Biochemist: The target is a TetR family transcriptional regulator from Geomicrobium, possibly just one domain of it: MDKARQRIMKAAEQLFVQKGFNHVSVREVASRAKCSHTSIYVYFKDKHALLEAIAEKPLATLHASLVEANDLYELAERFVTFGLIHRNLYPLIMTTEAQRLDEGINHELNEWRLMLFTELKEKILAENDQSCSMDVARMVFYQLHGMIMTYVTSEETVEELLERLRPLLRHSVRRLCEGEGT

The starting binder is this nanobody, numbered sequentially along its chain: QVQLVESGGGLVQAGDSLTLSCAASGRILSRYTLGWFRQHPGKEREFVASILWKTGVAYYADSVKGRFTISRDDVKNMVYLQMNSLKPEDTAVYYCAARDSFSTRLRLGEVDYWGQGTQVTVSS

This is the structural model for those sequences.
């Protein structure tokens, strides 16, 4: 099977998490993966293709989980749980070269981010009799994102963080929808 | 820009299975959601199932969940609806539908493309 591809992806993920996407070269990835610089280009045309490959399965799994959520609170809890479980990976896959979600899609990571946002919007619309605006959906997303990013360097366990966050998450989501402005 | 053609409808008995097919032609973008609506006599079309083209993630109406399965073949540009344990109340004209959106939902007013429909009749 494609063990070399998986080894290259693992090496790249470790380096991106450790040093930041912009500070990692394909040469460094080749060295960590114990392969030639040329070998990487058999599998990945550039550093962005590596990041997209790393992000694909985690983001696809998250999206499917959000679709299956029964309501907005459950979606929000699943989203935050994903971010806390994947504290090292989440900033990388969610913030690298991010752009406004309503400005169109210019590469695969932004396509995944828009898919996640769209499912959030669907849950808000279902709960608010389809009166919820795009801005409310965006503000709910920022709250969930902010909760995750607040704790990305925390040494607390996921369970410790969730116990503290669940009551706040329930309250925060409800307030943002009610704050649409009447 | 997208044309949808259904097939596979017919007359079956309660408890039978039936598979509907929808052939999609034209440019199908990864952001499209395809799926099925059905229309009972004298009623508006109602949502049955949908599938997001990019990922194959499916969404179902409660009335068919567990009995129907939607799938797609992105090489052949086909969408399928496998209908198991059919009931007389499943009798309807079934329409293939498509929406240019990343939403897993298909709402009647948001459908961009419709097929012509195929009749499914379930007798007891």

Structural biologist: Every structure and binding effect here is inferred by computation rather than observed.

Biochemist: The first step swaps the binder's Ser30 to Val, Leu52 to Ser and Arg99 to Ser. Is that variant predicted to bind more strongly?

Structural biologist: No, far more weakly, and it has no reliable pose. In the starting design, our baseline, Ser30 hydrogen-bonds to the target's Glu111, Leu52 rests against its Met115, and Arg99 forms a salt bridge with its Glu122. The swaps remove a hydroxyl, a greasy side chain and a charge together, so none can be singled out.

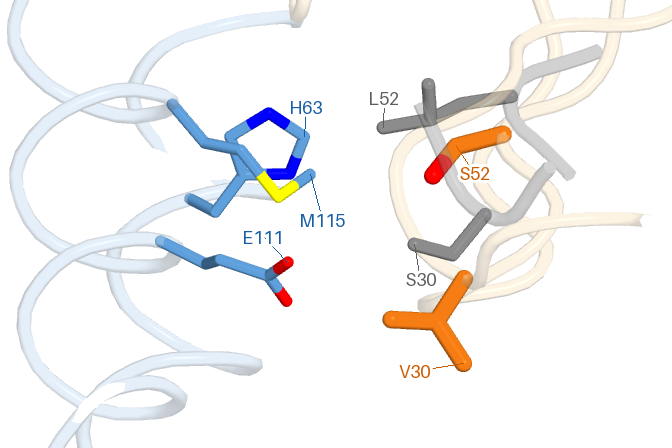
Leu52 to Ser and Ser30 to Val near target His63, Glu111 and Met115, with old side chains gray, new ones orange and target residues blue. In every panel, a dashed line is a polar contact in that particular model; the text counts only contacts that most of the models share.

Biochemist: Can you tell me whether Leu29 to Ser, Thr55 to Val, Phe102 to Pro and Ser103 to Gln improve or worsen predicted binding?

Structural biologist: They worsen it greatly, leaving the placement uncertain. Leu29 has no stable contact, but Thr55 meets the target's Trp112, and Ser103 hydrogen-bonds to its Glu122. Phe102, in CDR3, covers target Ile105, Glu111, Leu114 and Met115. Proline probably cannot fill that space and may distort the loop.

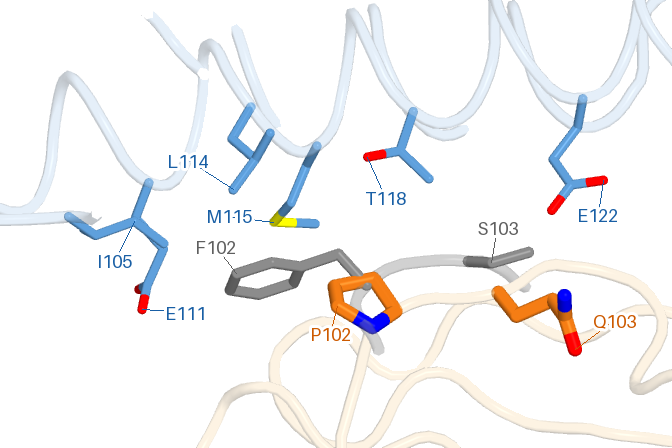
Phe102 to Pro and Ser103 to Gln, overlaid on the earlier pose, near target Leu114, Met115 and Glu122.

Biochemist: Tighter or looser after Ser30 to Asn, Arg105 to Leu and Arg107 to Tyr?

Structural biologist: Much looser, by prediction, with no dependable pose. Baseline Arg105 pairs with the target's Glu119, despite its Lys123 nearby, and Arg107 pairs with its Glu122. Neutral replacements plausibly suit this acidic stretch poorly, though Ser30's hydrogen bond may also be affected.

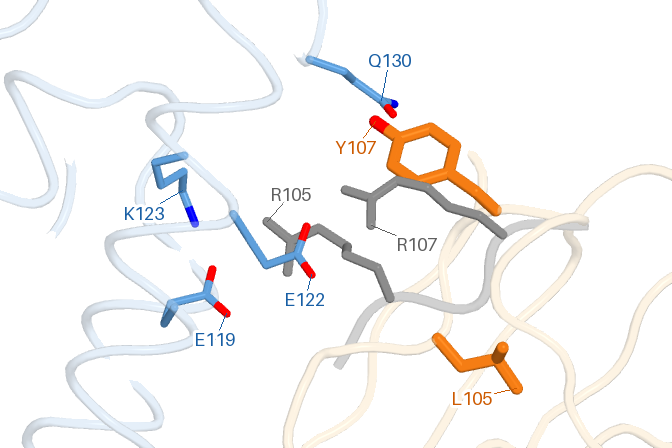
Arg105 to Leu and Arg107 to Tyr, overlaid on the earlier pose, near target Glu119, Glu122 and Lys123.

Biochemist: What's the verdict on Phe102 to Leu, Ser103 to Gly, Arg105 to Leu and Arg107 to Tyr?

Structural biologist: Very unfavourable for predicted binding, and again the pose is unresolved. The same arginines go, along with the ring against the target's Leu114 and Met115 and the hydroxyl that bonds to its Glu122. Glycine could also make CDR3 floppier.

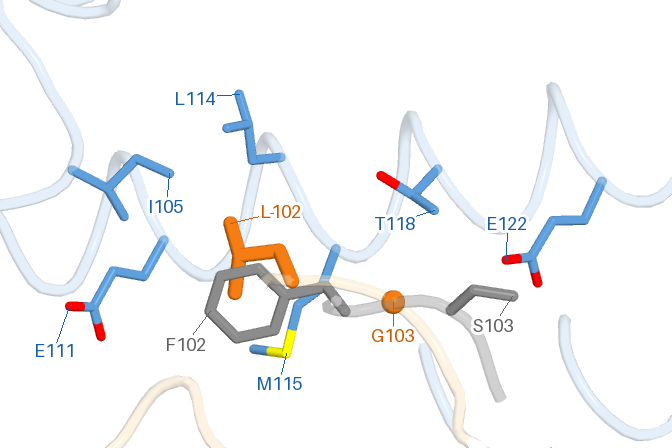
Phe102 to Leu and Ser103 to Gly near target Leu114, Met115 and Glu122.

Biochemist: With Leu52 to Asn, Asp100 to Asn, Phe102 to Tyr and Ser103 to Ala, is binding tightened or loosened?

Structural biologist: Tightened, the prediction says, and this becomes the baseline. Tyr102 keeps the target's Leu114 and Met115, trades its Ile105 for Thr118, and hydrogen-bonds to its Glu111. Binder position 52, in CDR2, shifts from target Met115 to His63, while binder Thr55 gains contact with both and hydrogen-bonds to the histidine. Ala103 leans on target Glu122 without serine's hydrogen bond; position 100 makes no lasting contact either way.

There are costs: binder Ser30 and Lys54 lose their polar links to target Glu111, and Arg105 its salt bridge to target Glu119. Better seating of CDR2 and the ring may outweigh them, but no single swap can take the credit.

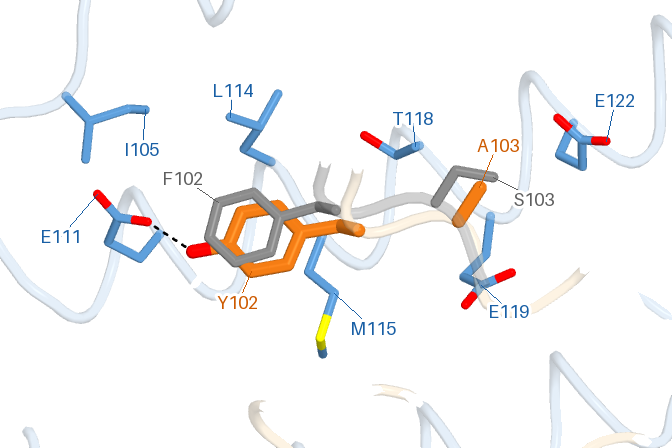
Phe102 to Tyr and Ser103 to Ala near target Glu111, Met115, Thr118 and Glu122.

Biochemist: Is the variant with Ser30 to Pro, Arg99 to Lys and Ser101 to Thr predicted to bind more strongly?

Structural biologist: Yes, it appears to, and it is the new baseline. Pro30 grazes the target's Glu111, where serine had lost contact, and Thr101 brushes its Thr118 as serine did. Lys99 gives up arginine's salt bridge to target Glu122, while binder Asn52 picks up target Met115. These contacts hardly explain the gain; proline and threonine might steady their loops.

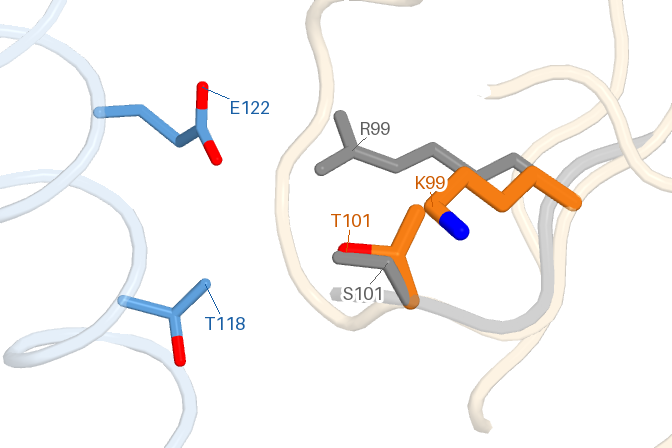
Arg99 to Lys and Ser101 to Thr near target Thr118 and Glu122.

Biochemist: Do Tyr102 to Arg, Thr104 to Ile and Arg105 to Lys improve or worsen predicted binding?

Structural biologist: They worsen it sharply, and no clear pose emerges. Baseline Tyr102 now simply packs against the target's Glu111, Leu114, Met115 and Thr118, a partly greasy patch that may not welcome arginine. Thr104 hydrogen-bonds to target His63 and Glu119, and isoleucine lacks its hydroxyl. Arg105 only skims target Ala126.

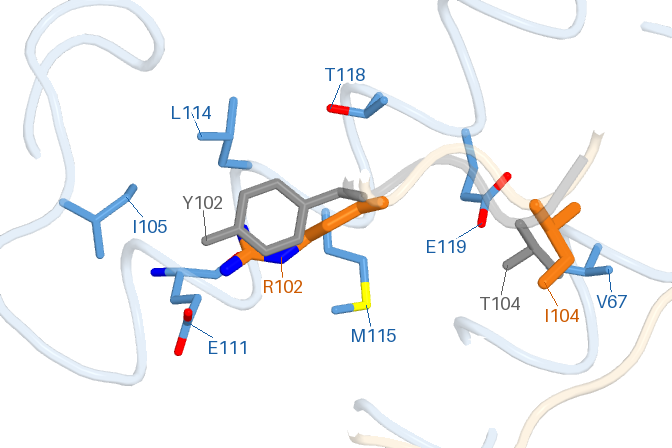
Tyr102 to Arg and Thr104 to Ile, overlaid on the earlier pose, near target Val67, Met115 and Glu119.

Biochemist: Tighter or looser after Asn52 to Asp, Tyr59 to Asn and Tyr102 to Met?

Structural biologist: Far looser in the prediction, without a settled pose. Asn52 lies against the target's His63 and Met115, where aspartate would bring negative charge to an already acidic face. Methionine lacks Tyr102's flat, rigid ring. Tyr59 has only a glancing contact with target Val67.

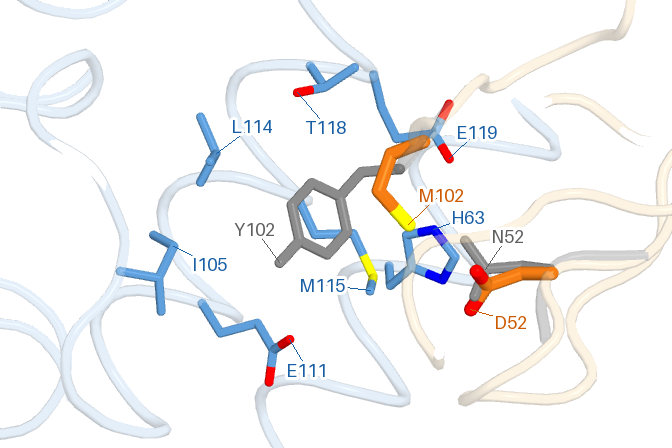
Tyr102 to Met and Asn52 to Asp, overlaid on the earlier pose, near target His63, Leu114 and Met115.

Biochemist: What's the verdict on Val57 to Tyr, Tyr102 to Phe, Thr104 to Gln and Arg107 to Asn?

Structural biologist: Strongly unfavourable, as computed, with no trustworthy placement. Val57 sits against the target's His63, Ala64 and Val67, where tyrosine may be too bulky. Glutamine may overshoot Thr104's partners, Tyr102 loses its hydroxyl, and Asn107 cannot form a salt bridge with target Glu122.

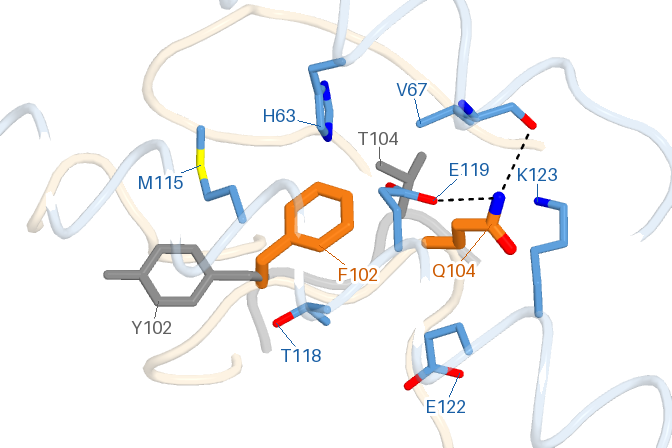
Tyr102 to Phe and Thr104 to Gln near target His63, Met115 and Glu119.

Biochemist: With Tyr102 to Ile, Ala103 to Lys, Thr104 to Asn and Arg107 to Asn, is binding tightened or loosened?

Structural biologist: Greatly loosened, by the look of the prediction, and the pose is undetermined. Lysine might seem a good partner for the target's Glu122, which Ala103 touches. But it arrives as the binder loses its ring at 102, Thr104's hydroxyl and Arg107's salt bridge, so its own effect is hidden.

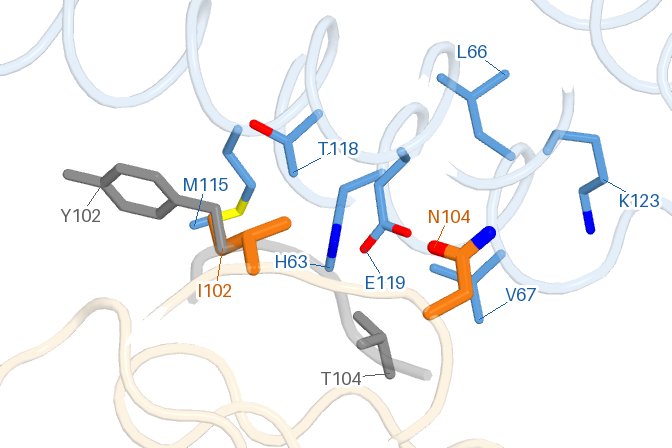
Tyr102 to Ile and Thr104 to Asn, overlaid on the earlier pose, near target His63, Met115 and Glu119.

Biochemist: Is the variant with Asn52 to Thr, Lys54 to Arg, Tyr59 to Asn and Ala103 to Val expected to bind more strongly?

Structural biologist: No, much more weakly, with no convincing pose. In this baseline, Lys54 forms salt bridges with the target's Glu108 and Glu111 and lies along its Trp112 and Met115. Arginine keeps the charge, so shape may be the trouble, either there or at the newly branched binder positions 52 and 103.

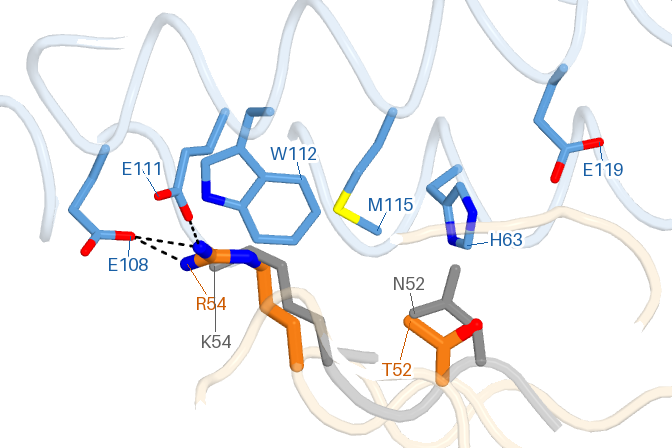
Lys54 to Arg and Asn52 to Thr near target His63, Glu108, Glu111 and Trp112.

Biochemist: Can you tell me whether Thr55 to Val, Val57 to Ile, Tyr102 to Pro and Ala103 to Gln help or hurt?

Structural biologist: They badly hurt predicted binding, and the binder isn't placed reliably. Valine matches Thr55's shape but cannot replace its hydroxyl's bond to the target's His63. Proline removes the aromatic ring, while Ile57 and Gln103 add bulk beside target Val67 and Glu122, respectively.

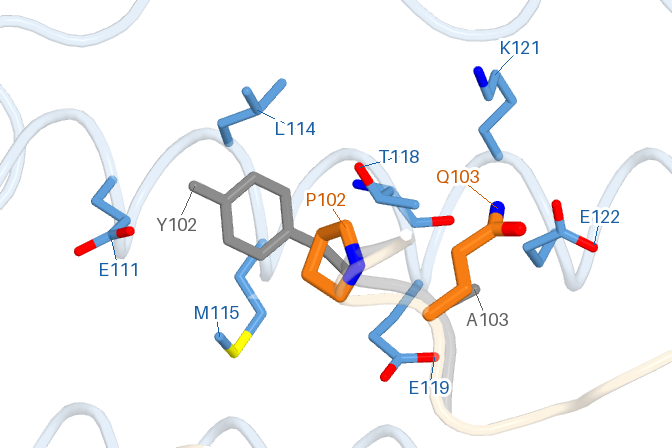
Tyr102 to Pro and Ala103 to Gln, overlaid on the earlier pose, near target Leu114, Met115 and Glu122.

Biochemist: Tighter or looser after Asn52 to Leu, Asn100 to Asp, Tyr102 to Phe and Ala103 to Ser?

Structural biologist: Much looser, the model says. This undoes the fifth step. Phe102 trades the target's Thr118 for its Ile105, Ser103 again hydrogen-bonds to its Glu122, and Arg105 regains its Glu119. Yet binder positions 52 and 55 lose contact with target His63, and Thr104 loses its hydrogen bond there. That suggests engaging the histidine matters more than the recovered polar links.

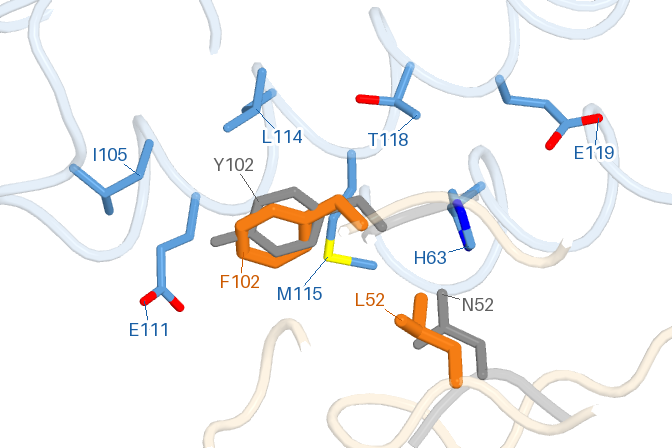
Tyr102 to Phe and Asn52 to Leu near target His63, Ile105, Met115 and Thr118.

Biochemist: What's the verdict on Val57 to Ile, Thr101 to Ser and Tyr102 to Phe?

Structural biologist: Very unfavourable for modelled binding, with no firm pose, although each swap is conservative. Ile57 might crowd the target's Ala64 and Val67, or Phe102 might sit differently without the hydroxyl. Thr101 scarcely reaches target Thr118. The contacts don't settle it.

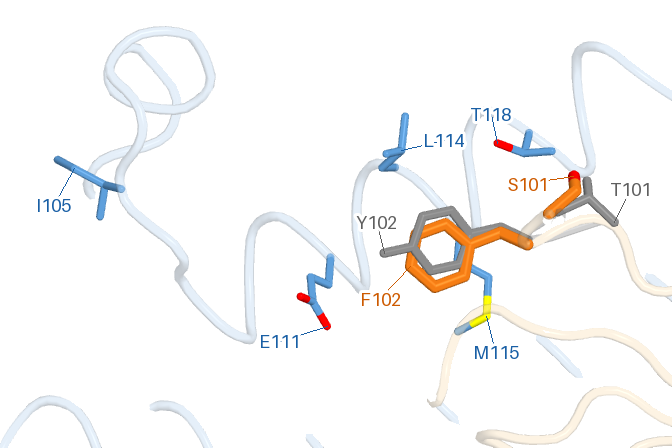
Tyr102 to Phe and Thr101 to Ser near target Glu111, Leu114 and Thr118.

Biochemist: With Tyr102 to Leu, Ala103 to Tyr and Arg107 to Lys, is binding tightened or loosened?

Structural biologist: Loosened a great deal, by prediction. Leu102 keeps the target's Leu114, Met115 and Thr118 but misses its Glu111. Lys107 drops the salt bridge to target Glu122, and Asn52 slips off target Met115. Tyr103 does spread onto target Glu119, Arg31 pairs with target Glu111, and the binder's Glu110 no longer sits near the like-charged target Glu122, but apparently these don't compensate.

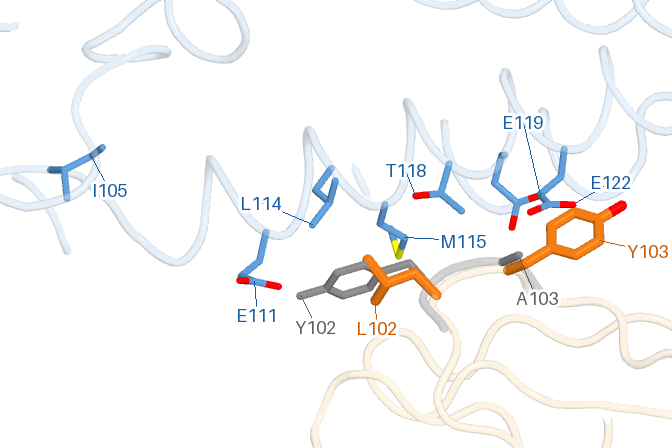
Tyr102 to Leu and Ala103 to Tyr near target Glu111, Met115, Glu119 and Glu122.

Biochemist: Which design comes out best?

Structural biologist: The baseline from the sixth step, carrying Pro30, Asn52, Lys99, Asn100, Thr101, Tyr102 and Ala103. It is predicted to bind far better than the start, with moderate confidence in its interface: QVQLVESGGGLVQAGDSLTLSCAASGRILPRYTLGWFRQHPGKEREFVASINWKTGVAYYADSVKGRFTISRDDVKNMVYLQMNSLKPEDTAVYYCAAKNTYATRLRLGEVDYWGQGTQVTVSS

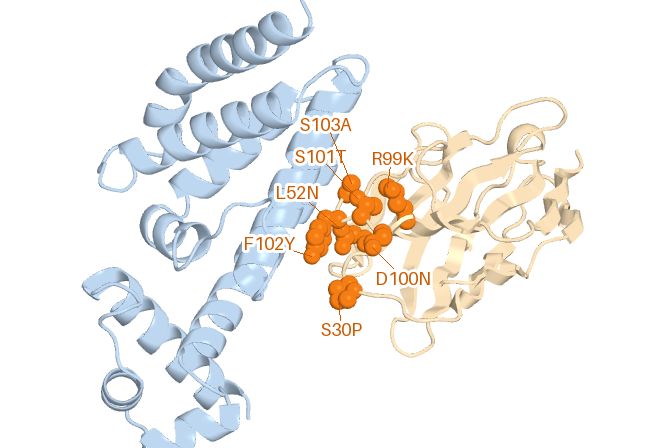
The final complex, with the target pale blue, the binder pale orange and side chains that differ from the start as orange spheres.

Biochemist: So what does this target want from a binder?

Structural biologist: The predictions favour CDR2 and CDR3 meeting around the target's His63 and Met115. That means small polar side chains at binder Asn52, Thr55 and Thr104, the threonines hydrogen-bonding to the histidine, and Tyr102's ring across target Glu111, Leu114, Met115 and Thr118. Compact Val57 and Ala103 fit against target Val67 and Glu122, respectively. Positive charge suits binder Lys54, facing target Glu108 and Glu111, and Arg107, facing target Glu122.

They disfavour replacing Tyr102, removing those threonine hydroxyls, enlarging positions 57 or 103, or regaining a salt bridge at the expense of target His63. Since every swap comes with others, these are patterns across combinations rather than isolated effects.